Point mutations in a minibinder against a Suppressor of fused-like protein

The target is a Suppressor of fused-like domain-containing protein from Gammaproteobacteria.

Target sequence: MTLTTHIEKHLGKIDKGWALKDEQLPIQVVRFRNQPFEGVTTYVTLGLSDHLLNLKEDKDVLQELVFSTYDRYPSEQIASFMVTFAEYLLSKKRGLLRGDVVGPSSPLIPGVSVNGVYASIPVFFDDDFYVYEGGQLSTVLVWLLPLLDDECSFVKQNGWNSFEDMLESKDPDLLDLDRLSVCP

Starting minibinder sequence: RRLVEYDFSEFVDALREFGRRKGVEVVIDSSRAIVDTDLEKLSEEDREELRRIKIPTLIFVRYDGEYEEVE

Backbone model:
Amino acid sequence: MTLTTHIEKHLGKIDKGWALKDEQLPIQVVRFRNQPFEGVTTYVTLGLSDHLLNLKEDKDVLQELVFSTYDRYPSEQIASFMVTFAEYLLSKKRGLLRGDVVGPSSPLIPGVSVNGVYASIPVFFDDDFYVYEGGQLSTVLVWLLPLLDDECSFVKQNGWNSFEDMLESKDPDLLDLDRLSVCP
Amino acid sequence: RRLVEYDFSEFVDALREFGRRKGVEVVIDSSRAIVDTDLEKLSEEDREELRRIKIPTLIFVRYDGEYEEVE
């Protein structure tokens, strides 16, 4: 079973894809409509896992990125964000651990307030989804949780356990790129 | 740099149908699509068909123990 087949097993059929023109071994972004439920679209990278990324203490990992949001957000802008973010990780040879924050930076897409990324487990889907074991090394599917400015600061100052406790308590709409911060 | 949008299901269906008709294995994995057969088993018409199927995903055909990108 290939990585693509693994993802399709959990998310259904890919309808659209985006890739950079004329790139050798390009990173692609593929789209799944109505996942995890109607009105939501999930995007997954294909190709980031062709490259070893480094974690702390020189451990290596294979990863792909997952992003879920409402249908009203333009797919081309989401795909552009994901390709750009994946290329950033490649340029730094940087793997992501649960709780890692990248940002704050510019808005993830034009017109939204979220400007950071929190590396998480894709909790909307089955536990079997987030690890693909069909290759020589396992590939981890990392959910990119959009953050606001003060949430990025909160995680850096207080740690990811405290942040996840706050998410559980406040239960914000993580699919809404126009959501309010959970920080007081 | 420029993202190109493509219909992934049309791509996959076309490539798998090619594999079924020619009796060759097709593997679509990550950034690649591989038509796993010797080049001499593909006619020029077959190669032209693969070029029409090709989208931003790389398509390789086996050649003498290696893979060659379909141009």
């Amino acid at each position: 079973m290939t990585l693509t087949t693994h993802i399709e097993k959990h998310l259904g059929k890919i309808d659209k894809g985006w890739a950079l023109k004329d790139e050798q071994l390009p990173i692609q972004v593929v789209r799944f409509r109505n996942q995890p439920f109607e009105g939501v679209t999930t995007y997954v990278t294909l190709g980031l896992s062709d490259h070893l990324l480094n974690l702390k203490e020189d451990k290596d990992v294979l990863q792909e990125l997952v992003f879920s949001t409402y249908d009203r957000y333009p797919s081309e802008q989401i795909a552009s964000f994901m390709v750009t973010f994946a290329e950033y990780l490649l340029s730094k040879k940087r793997g992501l651990l649960r709780g890692d924050v990248v940002g704050p930076s510019s808005p993830l897409i034009p017109g939204v307030s979220v400007n950071g990324v929190y590396a998480s487990i894709p909790v909307f889907f089955d536990d079997d989804f987030y690890v693909y074991e069909g290759g020589q090394l396992s590939t981890v599917l990392v959910w990119l949780l959009p953050l606001l400015d003060d949430e990025c600061s909160f995680v850096k100052q207080n740690g990811w356990n405290s942040f996840e406790d706050m998410l559980e308590s406040k239960d914000p709409d993580l699919l809404d790129l126009d959501r309010l911060s959970v920080c007081p | 740099r420029r993202l190109v949008e493509y219909d992934f299901s049309e791509f996959v269906d076309a490539l798998r149908e090619f594999g079924r008709r020619k009796g060759v294995e097709v593997v679509i994995d990550s950034s690649r699509a591989i038509v796993d057969t010797d080049l001499e088993k593909l006619s020029e018409e077959d190669r032209e068909e693969l070029r029409r199927i090709k989208i931003p995903t790389l398509i390789f055909v086996r050649y003498d123990g290696e893979y060659e990108e379909v141009e």

All structures and binding outcomes are computational predictions, and none is an experimental measurement.

When S9A is introduced into the first helix of the binder, the predicted complex is about as tight as before. S9 only grazes target I14 and D15, and A9 only grazes target K13, so the hydroxyl appears to contribute little. The starting sequence remains the working design.

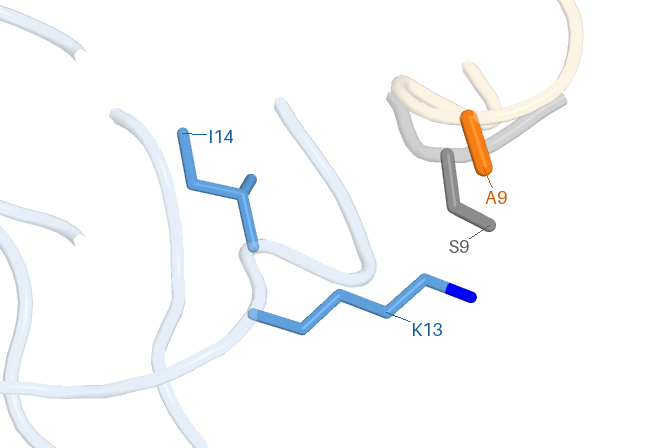
S9A is shown with target K13 and I14, with the old side chain in gray, the new one in orange and target residues in blue. Only one of the repeated predictions is pictured each time, with dashes for its possible hydrogen bonds; the description keeps to bonds found in a majority of the models.

The next step evaluates D29F, in the second strand, and the resulting binder is predicted to be looser than the working design. D29 rests against target T2, whereas the variant has no reliable bound structure whose contacts could be compared. A large aromatic ring may fit poorly where a short polar side chain lay. D29 is retained.

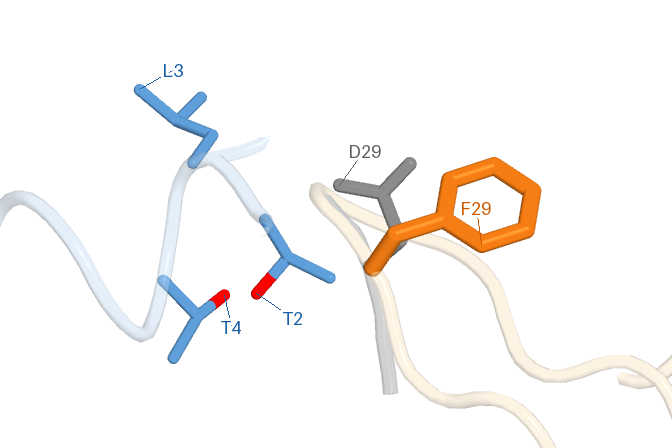
D29F is shown with target T2, L3 and T4.

Under F8Y, in the first helix, interaction with the target is predicted to be favoured. Both rings lie against target I14 and V30, and both residues form a backbone hydrogen bond with target D15. Elsewhere, binder D29 gains a hydrogen bond to the backbone of target L3. The added hydroxyl has no evident partner, so the benefit may come from a small change in how the binder sits. F8Y enters the working design.

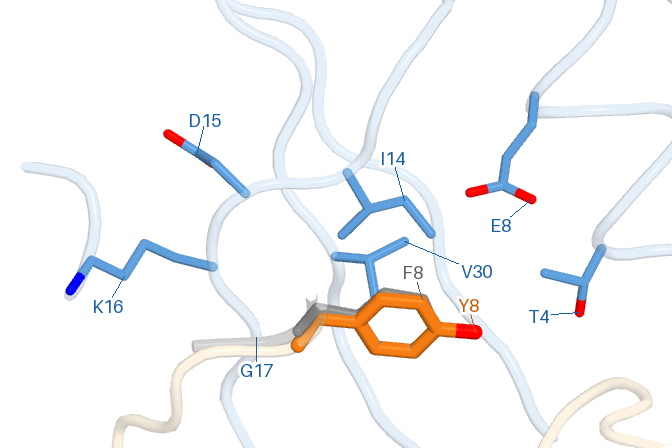
F8Y is shown among target residues including I14, D15, K16 and V30.

When L58R is introduced into a binder loop, the modelled complex is essentially no tighter or weaker. The leucine packs against target P26, which the arginine merely brushes, and binder L3 loses its packing with target V83. Neither contact seems decisive here, and the mutation is not carried forward.

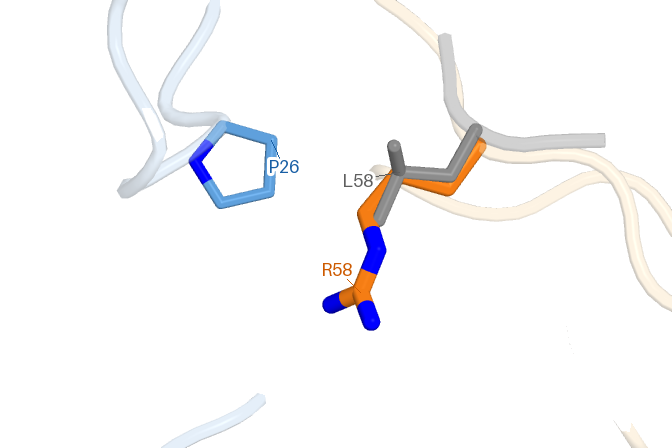
L58R is shown beside target P26.

With I28Y, in the second strand, the resulting binder is predicted to be far looser than the working design. I28 has only marginal contact with target T2 and T4, and the variant cannot be placed on the target with confidence. The loss of such light contacts does not explain so large an effect. The mutation is discarded.

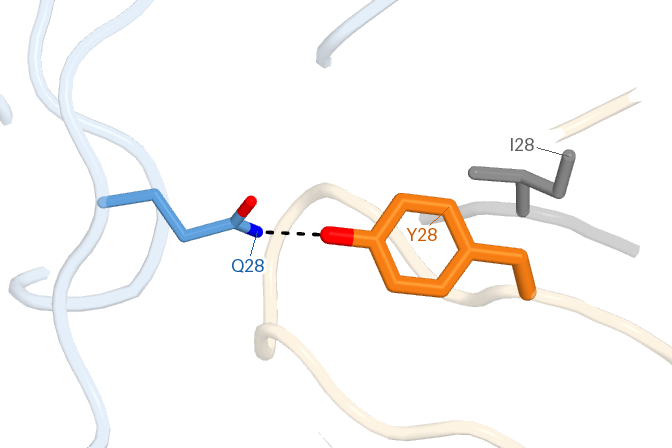
Binder mutation I28Y is shown with target Q28.

Under R1S, at the binder's N terminus, the computed interaction is favoured. R1 lies against target L20, hydrogen bonds to target T84 and forms a salt bridge with target E87. S1 instead makes a backbone hydrogen bond to target K21 and a hydrogen bond to target E76, while binder R2 takes over the former contacts of R1. The small polar residue thus appears to add bonds without sacrificing the arginine site, although binder L3 no longer packs against target A19. R1S is carried forward.

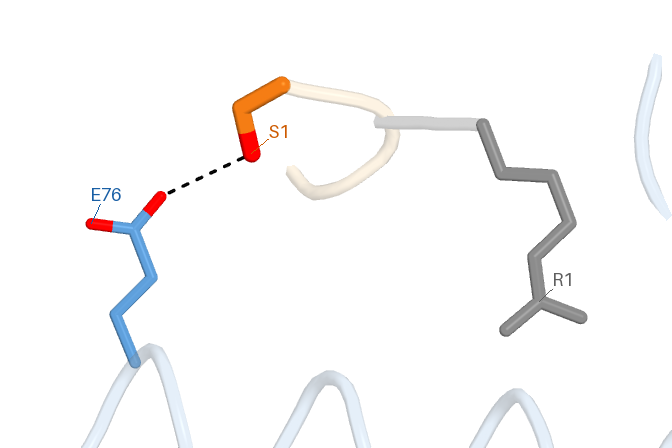
R1S is shown with target E76, with the previous binder superimposed on the new pose.

When I28F is introduced, the predicted complex is tighter. I28 only skims target T2, whereas F28 forms a backbone hydrogen bond to it. The ring itself shows no packing with the target, so it may act by positioning the binder's second strand. The contrast with I28Y suggests that the tyrosine hydroxyl is poorly accommodated, although that variant also lacks R1S. I28F joins the working design.

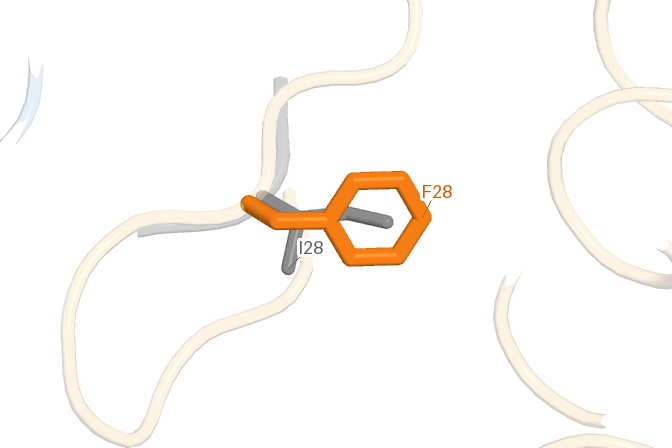
I28F is shown with no target residue near enough to be drawn.

The following step evaluates E5P, in the first strand, and gives a binder predicted to be about as tight as the working design. E5 packs against target K16 and W18 and forms a salt bridge with that lysine. Proline keeps only the tryptophan contact, while binder P56 settles against target A19. The salt bridge therefore seems dispensable, but with no gain from the change, E5 stays.

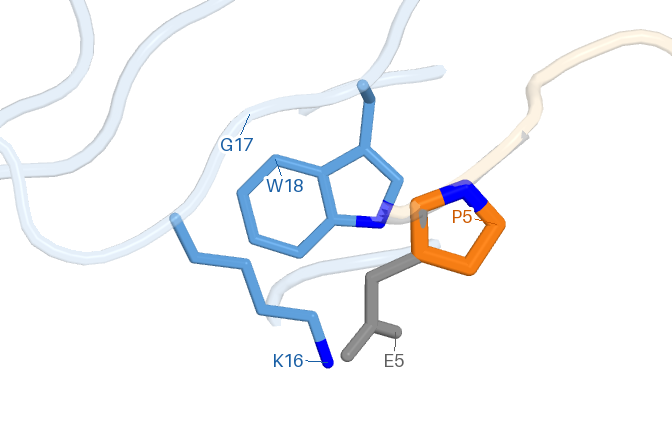
E5P is shown with target K16, G17 and W18.

Under P56G, in a binder loop, interaction with the target is expected to be largely unaffected. In the working design P56 only just reaches target A19, and glycine makes no persistent contact. The proline ring appears to supply little at this edge of the interface. The working design is unchanged.

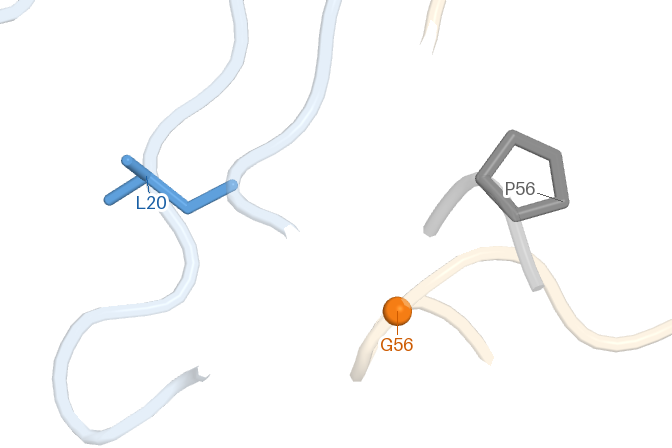
P56G is shown with target L20, with the previous binder overlaid on the new pose.

When Y8W is introduced, the predicted strength of the complex is about the same. Tryptophan preserves the packing with target I14 and V30 and the backbone hydrogen bond with target D15. It also reaches target T4 and L46 but gives up target K16. The site evidently has room for a larger ring, and the gains and losses may offset each other. Y8 is kept.

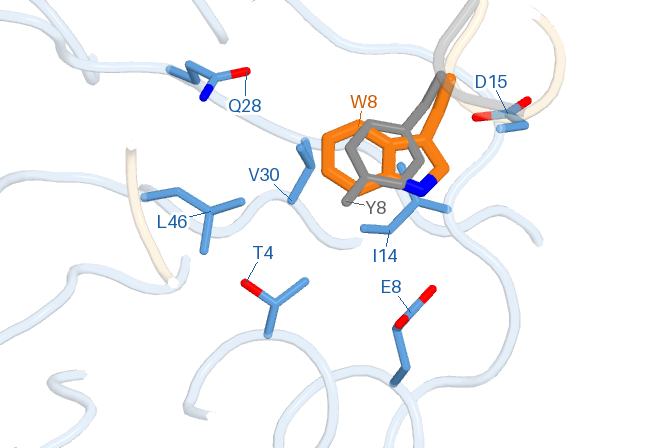
Y8W is shown among target residues including T4, I14, V30 and L46.

With S1Y, the resulting binder is computed to be looser than the working design. The hydrogen bonds from S1 to target K21 and E76 give way to a glancing contact with the lysine. Binder S31 gains a backbone hydrogen bond to target Q28 and binder P56 packs against target A19, but these apparently do not compensate. Together with R1S, this suggests that a small side chain suits the terminus, and S1 remains.

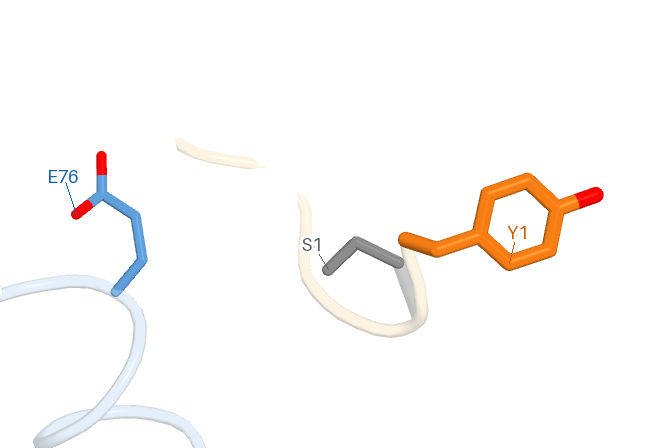
S1Y is shown beside target E76.

Under E5N, the predicted interaction is strongly disfavoured. No dependable bound structure emerges to compare with the contacts of E5 at target K16 and W18. Loss of charge is unlikely to be the whole cause, since proline is tolerated. The short polar asparagine may cover the tryptophan poorly or unsettle the strand. The mutation is dropped.

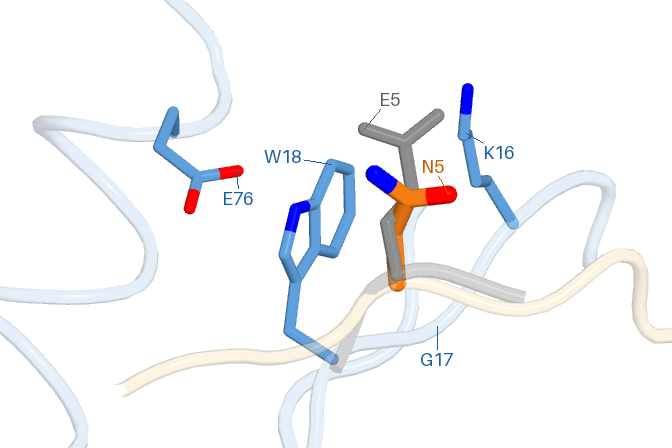
E5N is shown with target K16, G17, W18 and E76.

When F28S is introduced, the modelled complex is weaker. The backbone hydrogen bond to target T2 disappears, and serine makes only faint contact with target T4. The decline comes despite a new backbone hydrogen bond from binder S30 to target Q28 and packing of binder P56 against target A19. A bulky, wholly nonpolar side chain may hold this strand in place better, and F28 is retained.

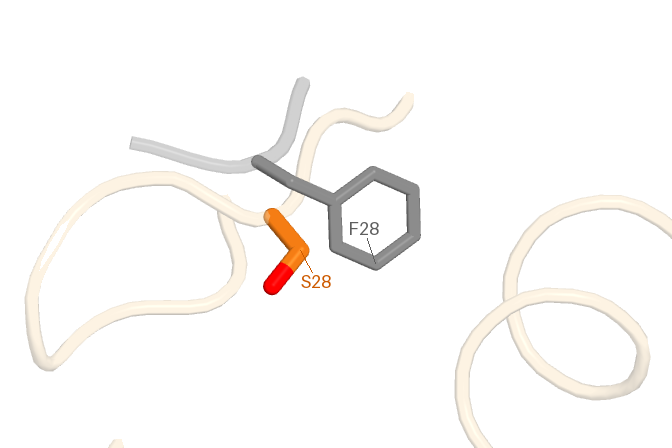
F28S is shown with no target residue within drawing distance.

The next step evaluates E5Q, and the binder is predicted to hold the target about as tightly as the working design does. Glutamine loses the packing and salt bridge with target K16, but still lies against target W18 and adds a hydrogen bond to it. As with E5P, contact with the tryptophan seems to matter more than charge. E5 stays in place.

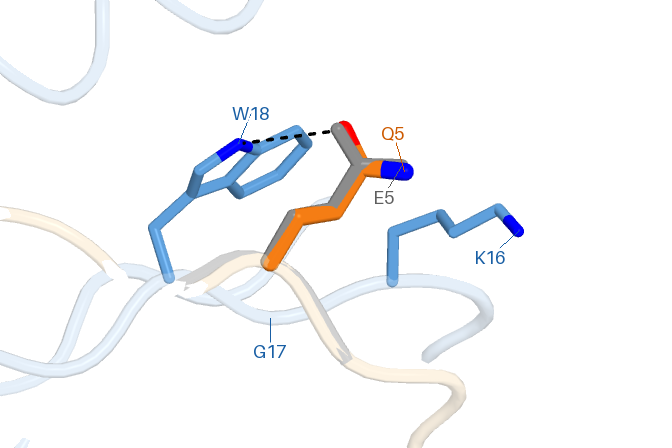
E5Q is shown with target K16, G17 and W18.

Under V4P, in the first strand, interaction is predicted to be heavily disfavoured. V4 pairs its backbone with that of target A19 and rests against target K21, while the binding mode of the variant is unresolved. Proline has no amide hydrogen and restricts backbone geometry, so it probably disrupts this strand pairing. Its tolerance at binder position 5, which makes no such backbone bond, fits that reading. V4 is kept.

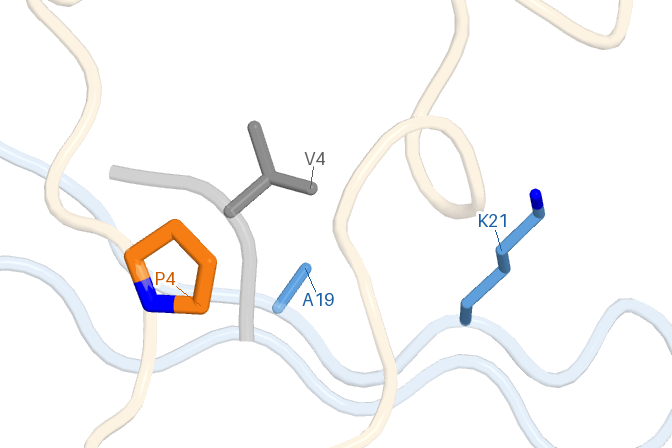
V4P is shown with target A19 and K21.

When D29L is introduced, the computed complex is far weaker. D29 packs against target T2 and hydrogen bonds to the backbone of target L3, whereas leucine makes only a backbone hydrogen bond to target T4. Neighbouring binder S30 also loses its hydrogen bonds to target T4 and G47. Taken with D29F, this suggests that the position needs a polar group able to bond to the target backbone. D29 remains.

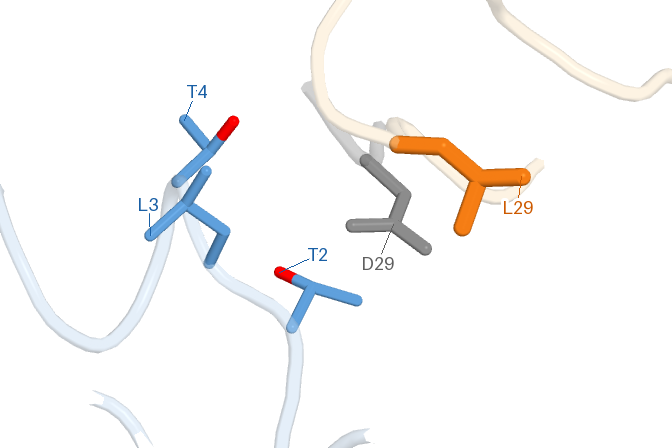
D29L is shown with target T2, L3 and T4.

With S30G, in the loop after the second strand, the resulting binder is predicted to be tighter than the working design. Glycine keeps the backbone hydrogen bond to target T4 but loses the serine's bonds to target D50 and the backbone of target G47. Binder P56 gains packing with target A19, and binder Y8 loses it with target V30. These contacts do not readily explain the gain, though glycine may let the loop sit with less strain. S30G is carried forward.

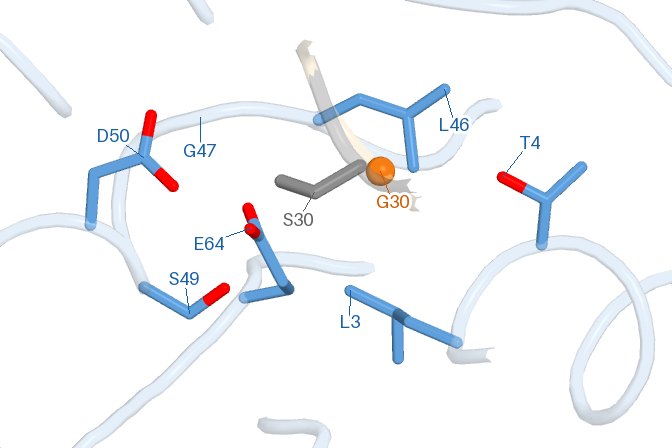
S30G is shown among target residues including T4, G47 and D50.

Under V4M, the predicted interaction is essentially unaffected. Methionine keeps the backbone pairing with target A19 and loses the packing with target K21. Set beside V4P, this suggests that the backbone matters more than the side chain here. The mutation is not adopted.

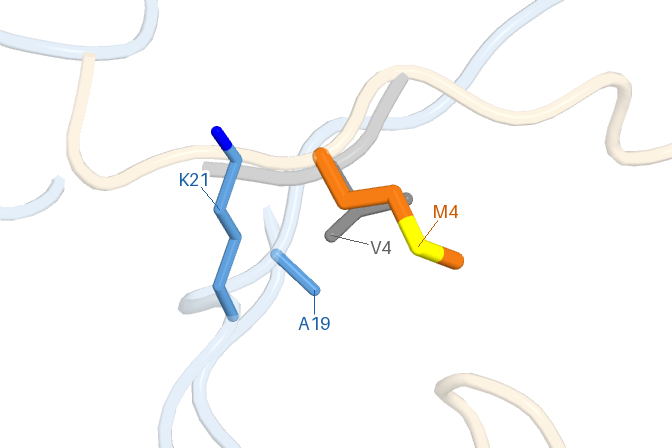
V4M is shown with target A19 and K21.

The best design overall carries R1S/F8Y/I28F/S30G. It is predicted to bind far better than the starting design, and its interface is modelled with confidence.

Final sequence: SRLVEYDYSEFVDALREFGRRKGVEVVFDGSRAIVDTDLEKLSEEDREELRRIKIPTLIFVRYDGEYEEVE

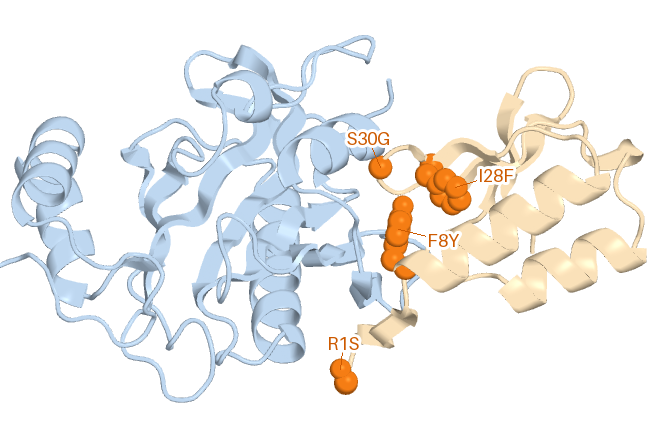
The final complex is shown with the target in pale blue, the binder in pale orange and the R1S/F8Y/I28F/S30G side chains as orange spheres.

The predictions favour a binder whose N-terminal segment runs along target residues 15 to 21, with the backbones of binder R2, V4, Y6 and Y8 bonded to those of target K21, A19, G17 and D15, respectively. A small polar residue at binder position 1 reaches target E76 and appears to leave target L20, T84 and E87 to binder R2. Binder position 5 accepts glutamate, glutamine or proline, all of which contact target W18, and position 8 does best with tyrosine or tryptophan against target I14. Binder L3 provides hydrophobic packing among target W18, L20, A79, S80 and V83, binder Y6 and T57 hydrogen bond to target Q28, and binder S31 bonds to target D50, although no mutation tests these positions.

Against target residues 2 to 4, the predictions favour a nonpolar aromatic ring at binder position 28, an aspartate at 29 to bond to the target backbone, and glycine at 30. The substitutions tried at binder positions 9, 56 and 58 make little difference. The choices predicted to weaken binding are bulky arginine or tyrosine at binder position 1, proline at 4, asparagine at 5, tyrosine or serine at 28, and hydrophobic leucine or phenylalanine at 29.